Designing a nanobody against a regulator of ribonuclease activity B domain

The target is a regulator of ribonuclease activity B domain-containing protein from Acidobacteriota, or possibly one domain of it. The site spans one face of a helix, neighbouring strands with aromatic and acidic side chains, and nearby loops.

Target sequence: MAEKKTLEDIISGHEARNASLRRVFLEKKVDLTEPRKIECHFWTWSPKDAAQLAESLKGRGFEILTQHPAAAAGDPARWNLEAAVRQSIELTMRPEFTDELVRLADSHGGLYDGWGTSV

Starting nanobody, a 123-residue VHH: QVQLQESGGGLVQAGGSLRLSCTASGRTSSINAMGWFRQAPGKEREFVATVILSVGLTDYADSVKGRFTISRDNAKNTVYLQMNSLKPEDTAVYYCAATRSLSGRTGGYADYWGQGTQVTVSS

The predicted pose of the binder on its target:
Amino acid sequence: MAEKKTLEDIISGHEARNASLRRVFLEKKVDLTEPRKIECHFWTWSPKDAAQLAESLKGRGFEILTQHPAAAAGDPARWNLEAAVRQSIELTMRPEFTDELVRLADSHGGLYDGWGTSV
Amino acid sequence: QVQLQESGGGLVQAGGSLRLSCTASGRTSSINAMGWFRQAPGKEREFVATVILSVGLTDYADSVKGRFTISRDNAKNTVYLQMNSLKPEDTAVYYCAATRSLSGRTGGYADYWGQGTQVTVSS
Repeated sequence: MAEKKTLEDIISGHEARNASLRRVFLEKKVDLTEPRKIECHFWTWSPKDAAQLAESLKGRGFEILTQHPAAAAGDPARWNLEAAVRQSIELTMRPEFTDELVRLADSHGGLYDGWGTSV
Repeated sequence: QVQLQESGGGLVQAGGSLRLSCTASGRTSSINAMGWFRQAPGKEREFVATVILSVGLTDYADSVKGRFTISRDNAKNTVYLQMNSLKPEDTAVYYCAATRSLSGRTGGYADYWGQGTQVTVSS
């Protein structure tokens, strides 16, 4: 099937992944409530869209870490954007945070590709 | 930059097994997940398996669940894909992939890719 994923499918995928991560973090006794540097990852398909998304993220308190072209050989050109915020894993996994970032990225023609942190 | 090197591909009869390896080098401290995708001739690249390096959380495509196992050796910056009960339909070029995100399989995009290793399963 060549149909593009809907925003609801994308959000649901992130929520399922976050639920799995939550369970494993609890099993491994990771503190979900302490503030830490959360790195959020985005893709766009033009440098203009990446720059506009970066400005929107700054307006929401994110620090922009990287913004550069990143495509595998043979793939369409794309830009990686990485932005950081200091907050708990618990807040990062809330549906509201996921929903906001998925929709923000989409409004700039991009894709929210999840988050990372040191644990 | 991160470089990924696959090994372990080859020709095997249906029902057989292979073990793929992928070793990351370079700035590996930024990698949160590693995994495998595959591409058969004339088909789109598809997700196979992934593991979150810090906590060991794994995920698999439905088509390989129960037959393939991904594992990690963090000391060697290496992940393995143990492929059992191989079928002709598993024939593809297998690509190692690495992401900086913990959820890094969205839309088939990854930050880093290997060159691929051919797996051929004969009937």

Numbering runs sequentially along each chain and follows no antibody scheme. Every structure here is predicted, and every verdict on binding is computed from those structures rather than measured.

At the start, the nanobody's CDR2 lies against the target helix around Leu21 and Val24, while CDR3 reaches across the target's strands near His41, Trp43 and Trp115. Each round edits the baseline, the best design so far, and is judged against it.

1. Would a variant with V55M, R100S and S103W bind the target better or worse than the baseline? Far worse, by prediction, so the baseline stays. Before the edits, binder Val55 rests on target Val24 and Phe25, binder Arg100 bonds to target His41, Asn80 and Glu82, and binder Ser103 only grazes the surface. The variant cannot be placed reliably on the target. Losing the arginine's polar bonds is a plausible cause, but the edits cannot be separated.

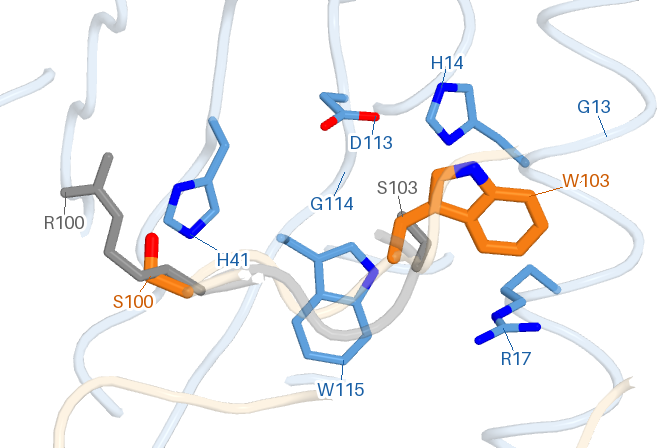
S103W and R100S are laid onto the earlier pose near target Arg17, His41 and Trp115, with old side chains gray, new ones orange and target residues blue. Only one of the repeated predictions is pictured each time, with dashes for its possible hydrogen bonds; the text counts only contacts that most of the models share.

2. Should L57Y, S103G and T106Y go forward in affinity maturation? They are optional; predicted binding is about the same, and the baseline stays. Binder Tyr57 covers target Ser20, Leu21 and Val24, as leucine does. Binder Gly103 gains a backbone hydrogen bond to target Arg17, and binder Tyr106 engages target His14 and Asp113. However, the pose shifts, and binder Arg100, Ser101 and Leu102 lose hydrogen bonds, so gains and losses may cancel.

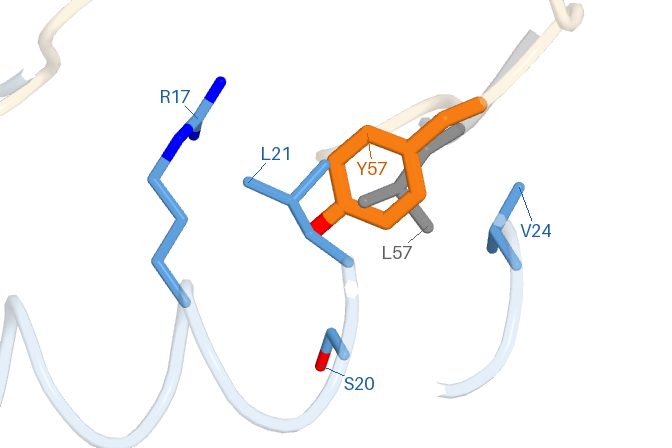
L57Y is shown beside target Arg17, Ser20, Leu21 and Val24.

3. Do T50Y, L57R and S101D damage binding? They do; predicted binding suffers badly, and they are dropped. No dependable pose emerges, leaving only the old contacts as clues. Binder Thr50 has no lasting contact, Leu57 covers a largely nonpolar patch of the target helix, and binder Ser101 hydrogen-bonds to the backbone of target Asp113. A charge on that patch, or an acid beside an acid, could be costly.

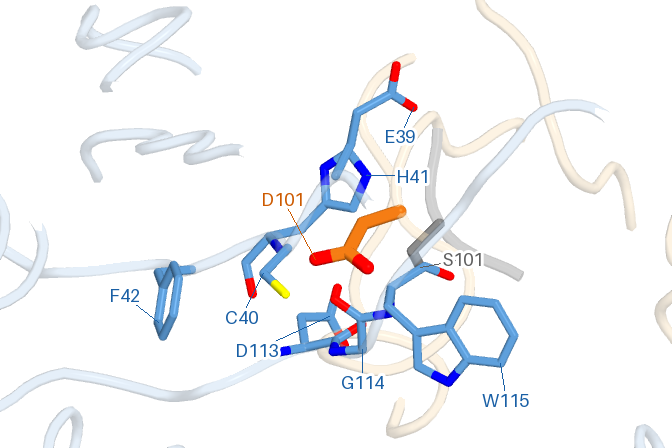
S101D is overlaid on the earlier pose near target His41, Asp113 and Trp115.

4. Suppose S101N were present. Would the nanobody become a poorer binder? No, it is predicted to be a better one, and it becomes the baseline. Binder Asn101 keeps serine's contact with target His41 and its hydrogen bond to the Asp113 backbone, and now also touches target Gly114 and bonds to the Trp115 backbone. The longer amide seems to suit this strand, even though binder Asp59, Arg100 and Asp111 lose polar contacts. Binder Arg100 also gains a salt bridge with target Glu39.

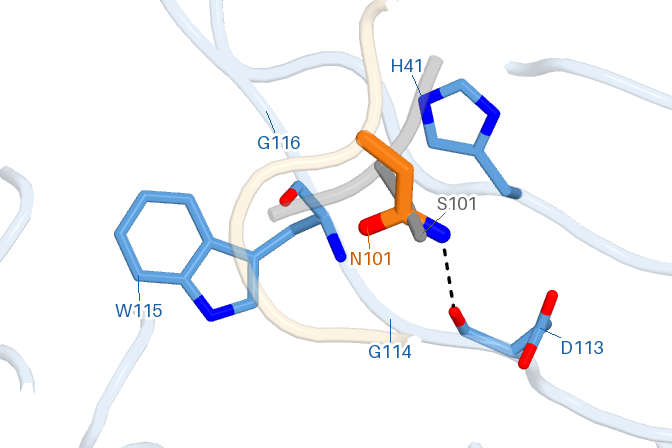
S101N is shown with target His41, Asp113, Gly114 and Trp115.

5. Would the G104P variant bind better or worse than the baseline? Worse, in the prediction, so glycine stays. Binder Gly104 brushes target Asp113 and Gly114, whereas proline makes no steady contact. Next door, binder Ser103 picks up target Arg17 but loses its hydrogen bonds to the Trp115 backbone, and binder Leu102 leaves target Thr117. Proline's rigidity probably reshapes the loop.

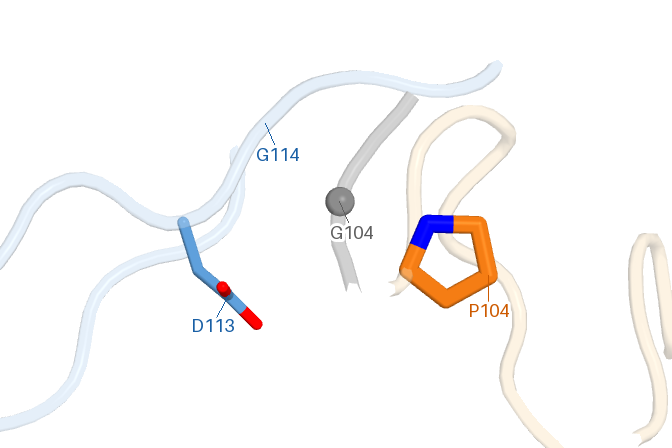
G104P is shown beside target Asp113 and Gly114.

6. Should R100T, L102Q and S103V be carried forward? No; they are predicted to undermine binding severely, and the variant has no trustworthy pose. In the baseline, binder Arg100 pairs with target Glu39 and Glu82, while binder Leu102 and Ser103 both lie against and hydrogen-bond to target Trp115. The edits remove a positive charge, a nonpolar side chain and a hydroxyl together, and any of these losses could matter.

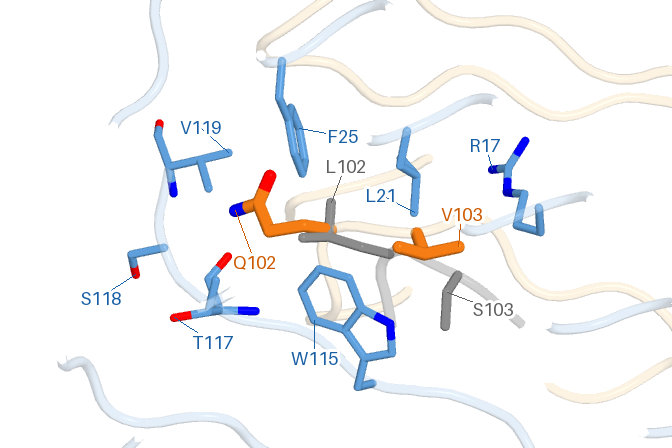
S103V and L102Q are placed on the earlier pose near target Arg17, Leu21, Phe25 and Trp115.

7. Do S30K, N32K and L102F damage binding? They don't; predicted binding improves, and all three enter the baseline. Binder Phe102 keeps leucine's contacts along target Trp115 to Thr117 and extends to target Leu21, Phe25 and Val119, suggesting that the ring fills this nonpolar region more fully. In CDR1, Lys32 settles against target Thr117, which asparagine only skims, and binder position 30 has no steady partner before or after. The ring is an appealing explanation, but it is not tested alone.

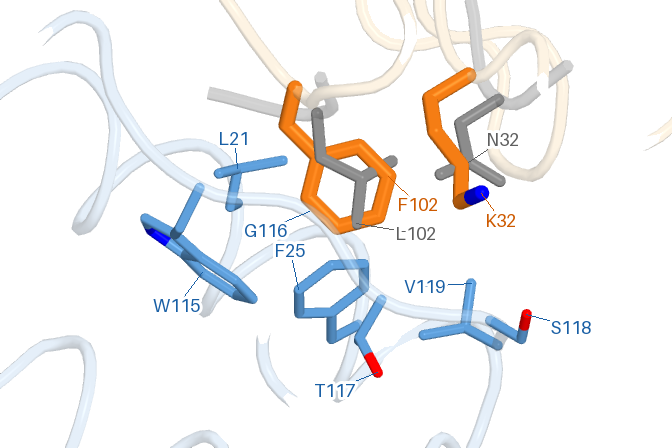
L102F and N32K are shown with target Leu21, Phe25, Trp115, Thr117 and Val119.

8. Suppose V55L, R105S and D111E were present. Would this be a poorer binder? No, a better one by prediction, and it becomes the baseline. Binder Leu55 keeps valine's contacts with target Val24, Phe25 and Lys28 and adds Val119. Binder Glu111 rests on target Trp43 and Asn80, whereas aspartate scarcely reaches Asn80. Binder position 105 has no stable contact either way. Extra reach at 55 and 111 may help, though the credit belongs to the set.

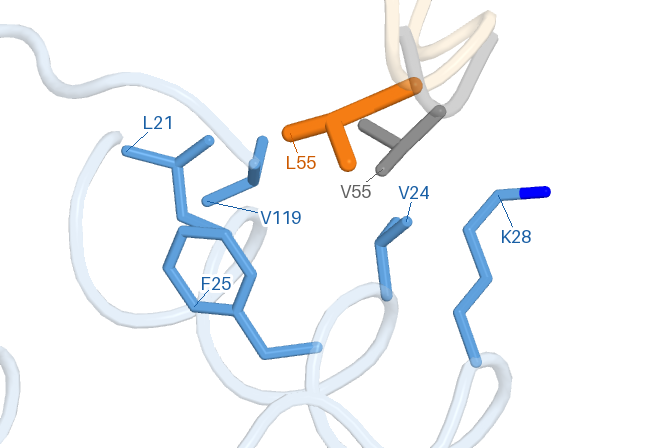
V55L is shown with target Val24, Phe25, Lys28 and Val119.

9. Would a variant with I52N, L57S and Y109F bind better or worse than the baseline? It is computed to be far worse and is set aside. Binder Phe109 keeps tyrosine's contacts with target Trp43, Trp45, Arg78 and Leu111. In CDR2, however, Ser57 loses leucine's hold on the target helix and Asn52 loses isoleucine's light touch. Binder Lys32 also loses the salt bridge it makes with target Glu39 in the baseline. Stripping nonpolar surface from CDR2 is a likely contributor.

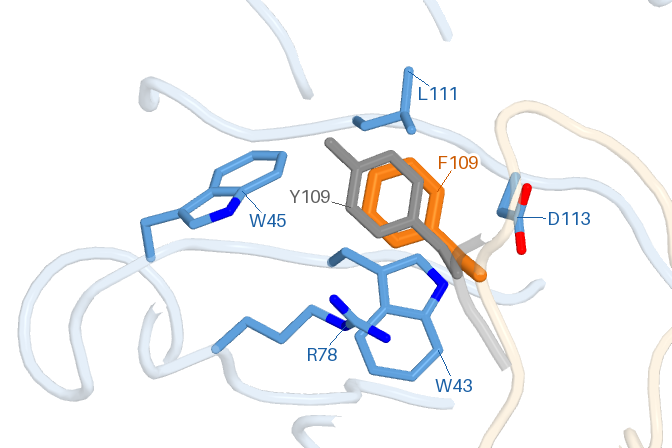
Y109F is shown among target Trp43, Trp45, Arg78 and Leu111.

10. Should K30N, L57W and A110W go into the next design? No; they seem to weaken modelled binding. In the current baseline, binder Lys30 forms a salt bridge with target Glu82, which asparagine cannot replace. Binder Trp57 keeps target Ser20 and Val24 but misses Leu21. Binder Trp110 loses alanine's backbone hydrogen bond to target Arg78 and only grazes the surface. The added bulk apparently buys no better fit.

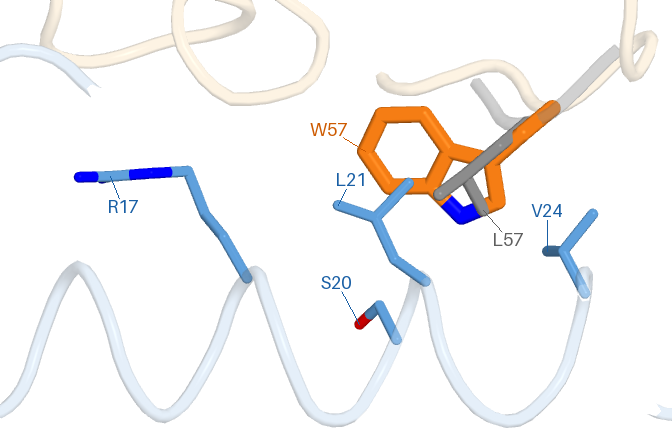
L57W is shown beside target Arg17, Ser20, Leu21 and Val24.

11. Do K30F, R100S and T106D harm binding? They do; computed binding suffers greatly, and the baseline stays. Binder positions 30 and 100 both lose their salt bridges with target Glu82. Binder Ser100 keeps the backbone hydrogen bond to target His41 but lacks arginine's bonds to Thr66 and Asn80. Binder Asp106 adds only a faint touch on target Arg17. Withdrawing positive charge from an acidic patch probably contributes.

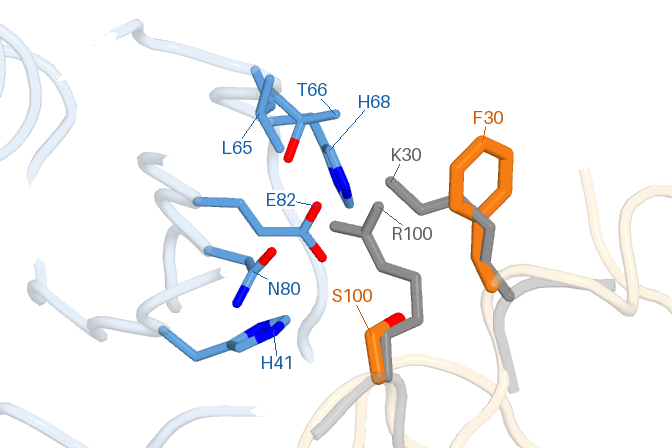
R100S and K30F are shown with target His41, Thr66, Asn80 and Glu82.

12. Suppose N101D were present. Would the nanobody become a poorer binder? Yes, a poorer one by prediction, so asparagine stays. Binder Asp101 has nearly the same shape and still lies against target His41, Gly114 and Trp115. But where asparagine hydrogen-bonds to target Asp113, aspartate brings a like charge close, and binder Ser103 loses its bond to that residue's backbone. This lone edit points to charge and hydrogen bonding as the cause.

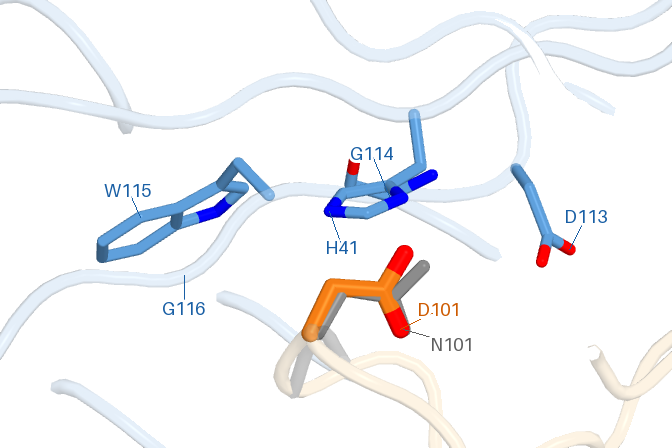
N101D is shown with target His41, Asp113, Gly114 and Trp115.

13. Would a variant with N101A, F102L and E111D bind better or worse than the baseline? The prediction is far worse, so none is kept. Binder Ala101 retains only target His41. Binder Leu102 keeps its backbone bond to target Trp115 but no longer packs against Trp115 or Thr117. Binder Asp111 hydrogen-bonds to target Asn80 but leaves Trp43. All three side chains shrink, and new hydrogen bonds from binder Ser103 apparently cannot make up for the lost contact.

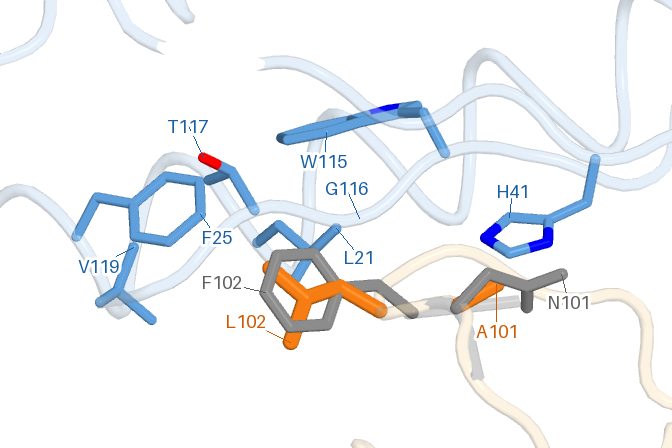
F102L and N101A are shown with target Leu21, His41, Trp115 and Thr117.

14. Should T50I, L55Y and R100P go forward in affinity maturation? No; they are expected to undermine binding sharply. Binder Tyr55 meets the same target residues as leucine, and Ile50 gives up only a slight touch on target Arg17. Binder Pro100 still rests on target His41 but loses all of arginine's hydrogen bonds and its salt bridge. That makes proline the likeliest cause, though it is not isolated.

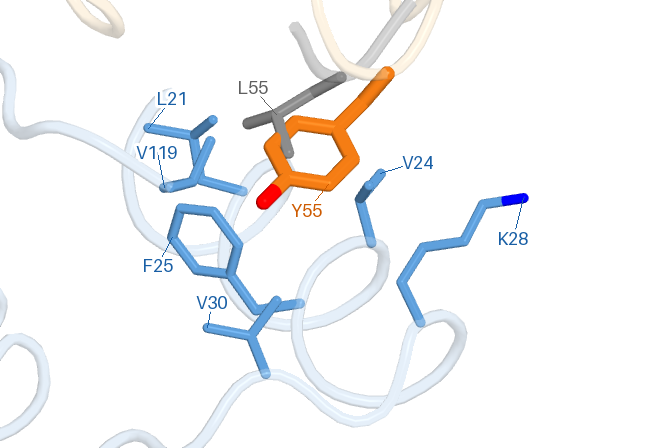
L55Y is shown with target Val24, Phe25, Lys28 and Val119.

15. Does L57N damage binding? It does; modelled binding suffers, and leucine stays. Binder Leu57 spans target Ser20, Leu21 and Val24, while asparagine holds only Val24. The side chains are similar in size, so the polar amide is probably a poor match for this helix face. Elsewhere, binder Thr106 gains a hydrogen bond to target Arg17, and binder Arg100 loses its bond to target Thr66.

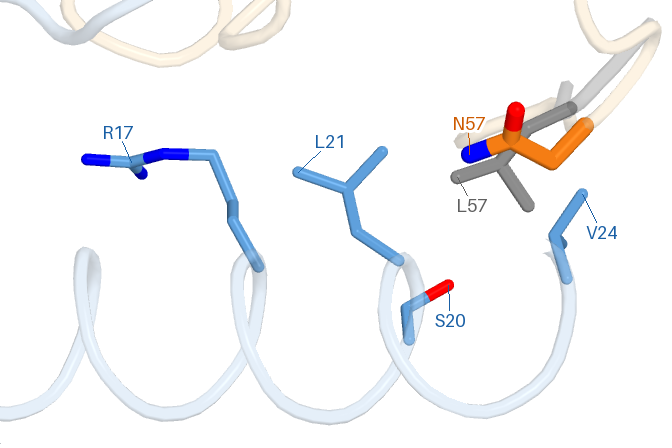
L57N is shown beside target Arg17, Ser20, Leu21 and Val24.

16. Suppose L57I were present. Would this be a poorer binder? Yes, it is predicted to be poorer, and the baseline stands. Binder Ile57 keeps target Leu21 and Val24 but loses Ser20. Isoleucine is as nonpolar as leucine but branches closer to the backbone, so shape seems to matter here too.

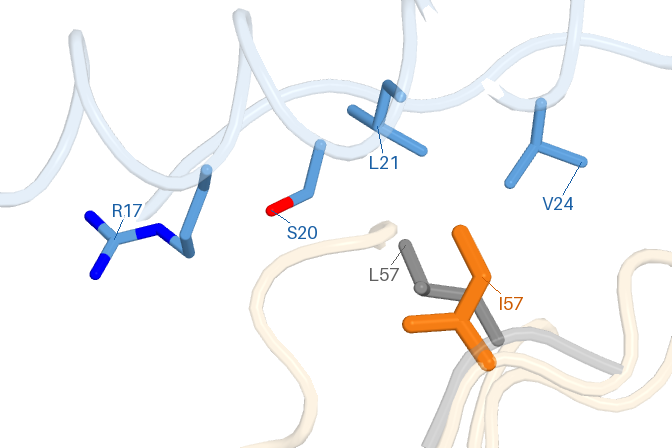
L57I is shown with target Arg17, Ser20, Leu21 and Val24.

17. Would a variant with R100Y, N101G and G104V bind better or worse than the baseline? Far worse, as computed, and it is dropped. Of arginine's contacts, binder Tyr100 keeps only the backbone hydrogen bond to target His41. Binder Gly101 loses asparagine's bond to target Asp113 and hardly meets the strands. Binder position 104 has no steady contact before or after, so the visible losses lie at 100 and 101.

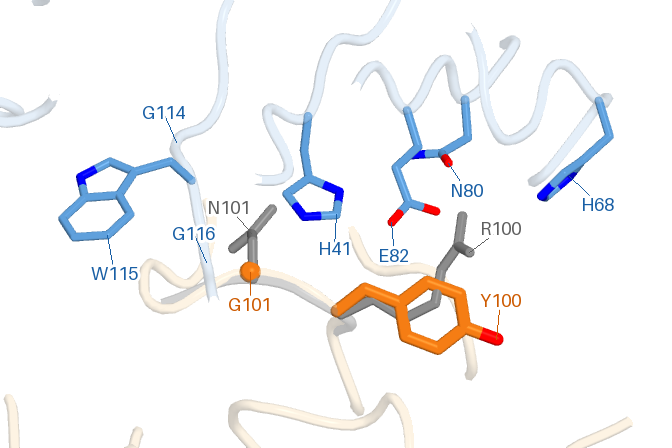
R100Y and N101G are shown with target His41, Asn80, Glu82 and Trp115.

The best design overall comes from round 8. It carries S30K, N32K, V55L, S101N, L102F, R105S and D111E, has a confidently modelled interface, and is predicted to bind far better than the start.

Final sequence: QVQLQESGGGLVQAGGSLRLSCTASGRTSKIKAMGWFRQAPGKEREFVATVILSLGLTDYADSVKGRFTISRDNAKNTVYLQMNSLKPEDTAVYYCAATRNFSGSTGGYAEYWGQGTQVTVSS

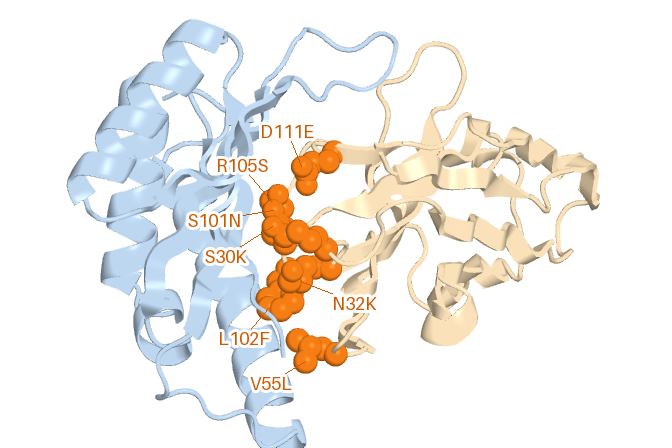
The whole final complex shows the target in pale blue and the binder in pale orange, with side chains that differ from the start as orange spheres.

Against this target, the predictions favor an interface centred on CDR3. They favor arginine at binder position 100 for target His41, Thr66, Asn80 and Glu82, the neutral amide of asparagine at 101 beside target Asp113, and phenylalanine at 102 between target Leu21 and Trp115. An aromatic ring at binder position 109 and glutamate at 111 cover the area around target Trp43. In CDR2, leucines at 55 and 57 suit the nonpolar helix face, and in CDR1, lysines at 30 and 32 meet target Glu82 and Glu39. Single edits support binder Asn101 and Leu57, while the other preferences rest on grouped edits and modelled contacts.

The predictions disfavor an acid at binder position 101, proline at 104, and side chains at 57 that give up part of leucine's footprint on the helix. They also argue for keeping binder Arg100, since every variant that replaces it, always alongside other edits, is predicted to bind far worse.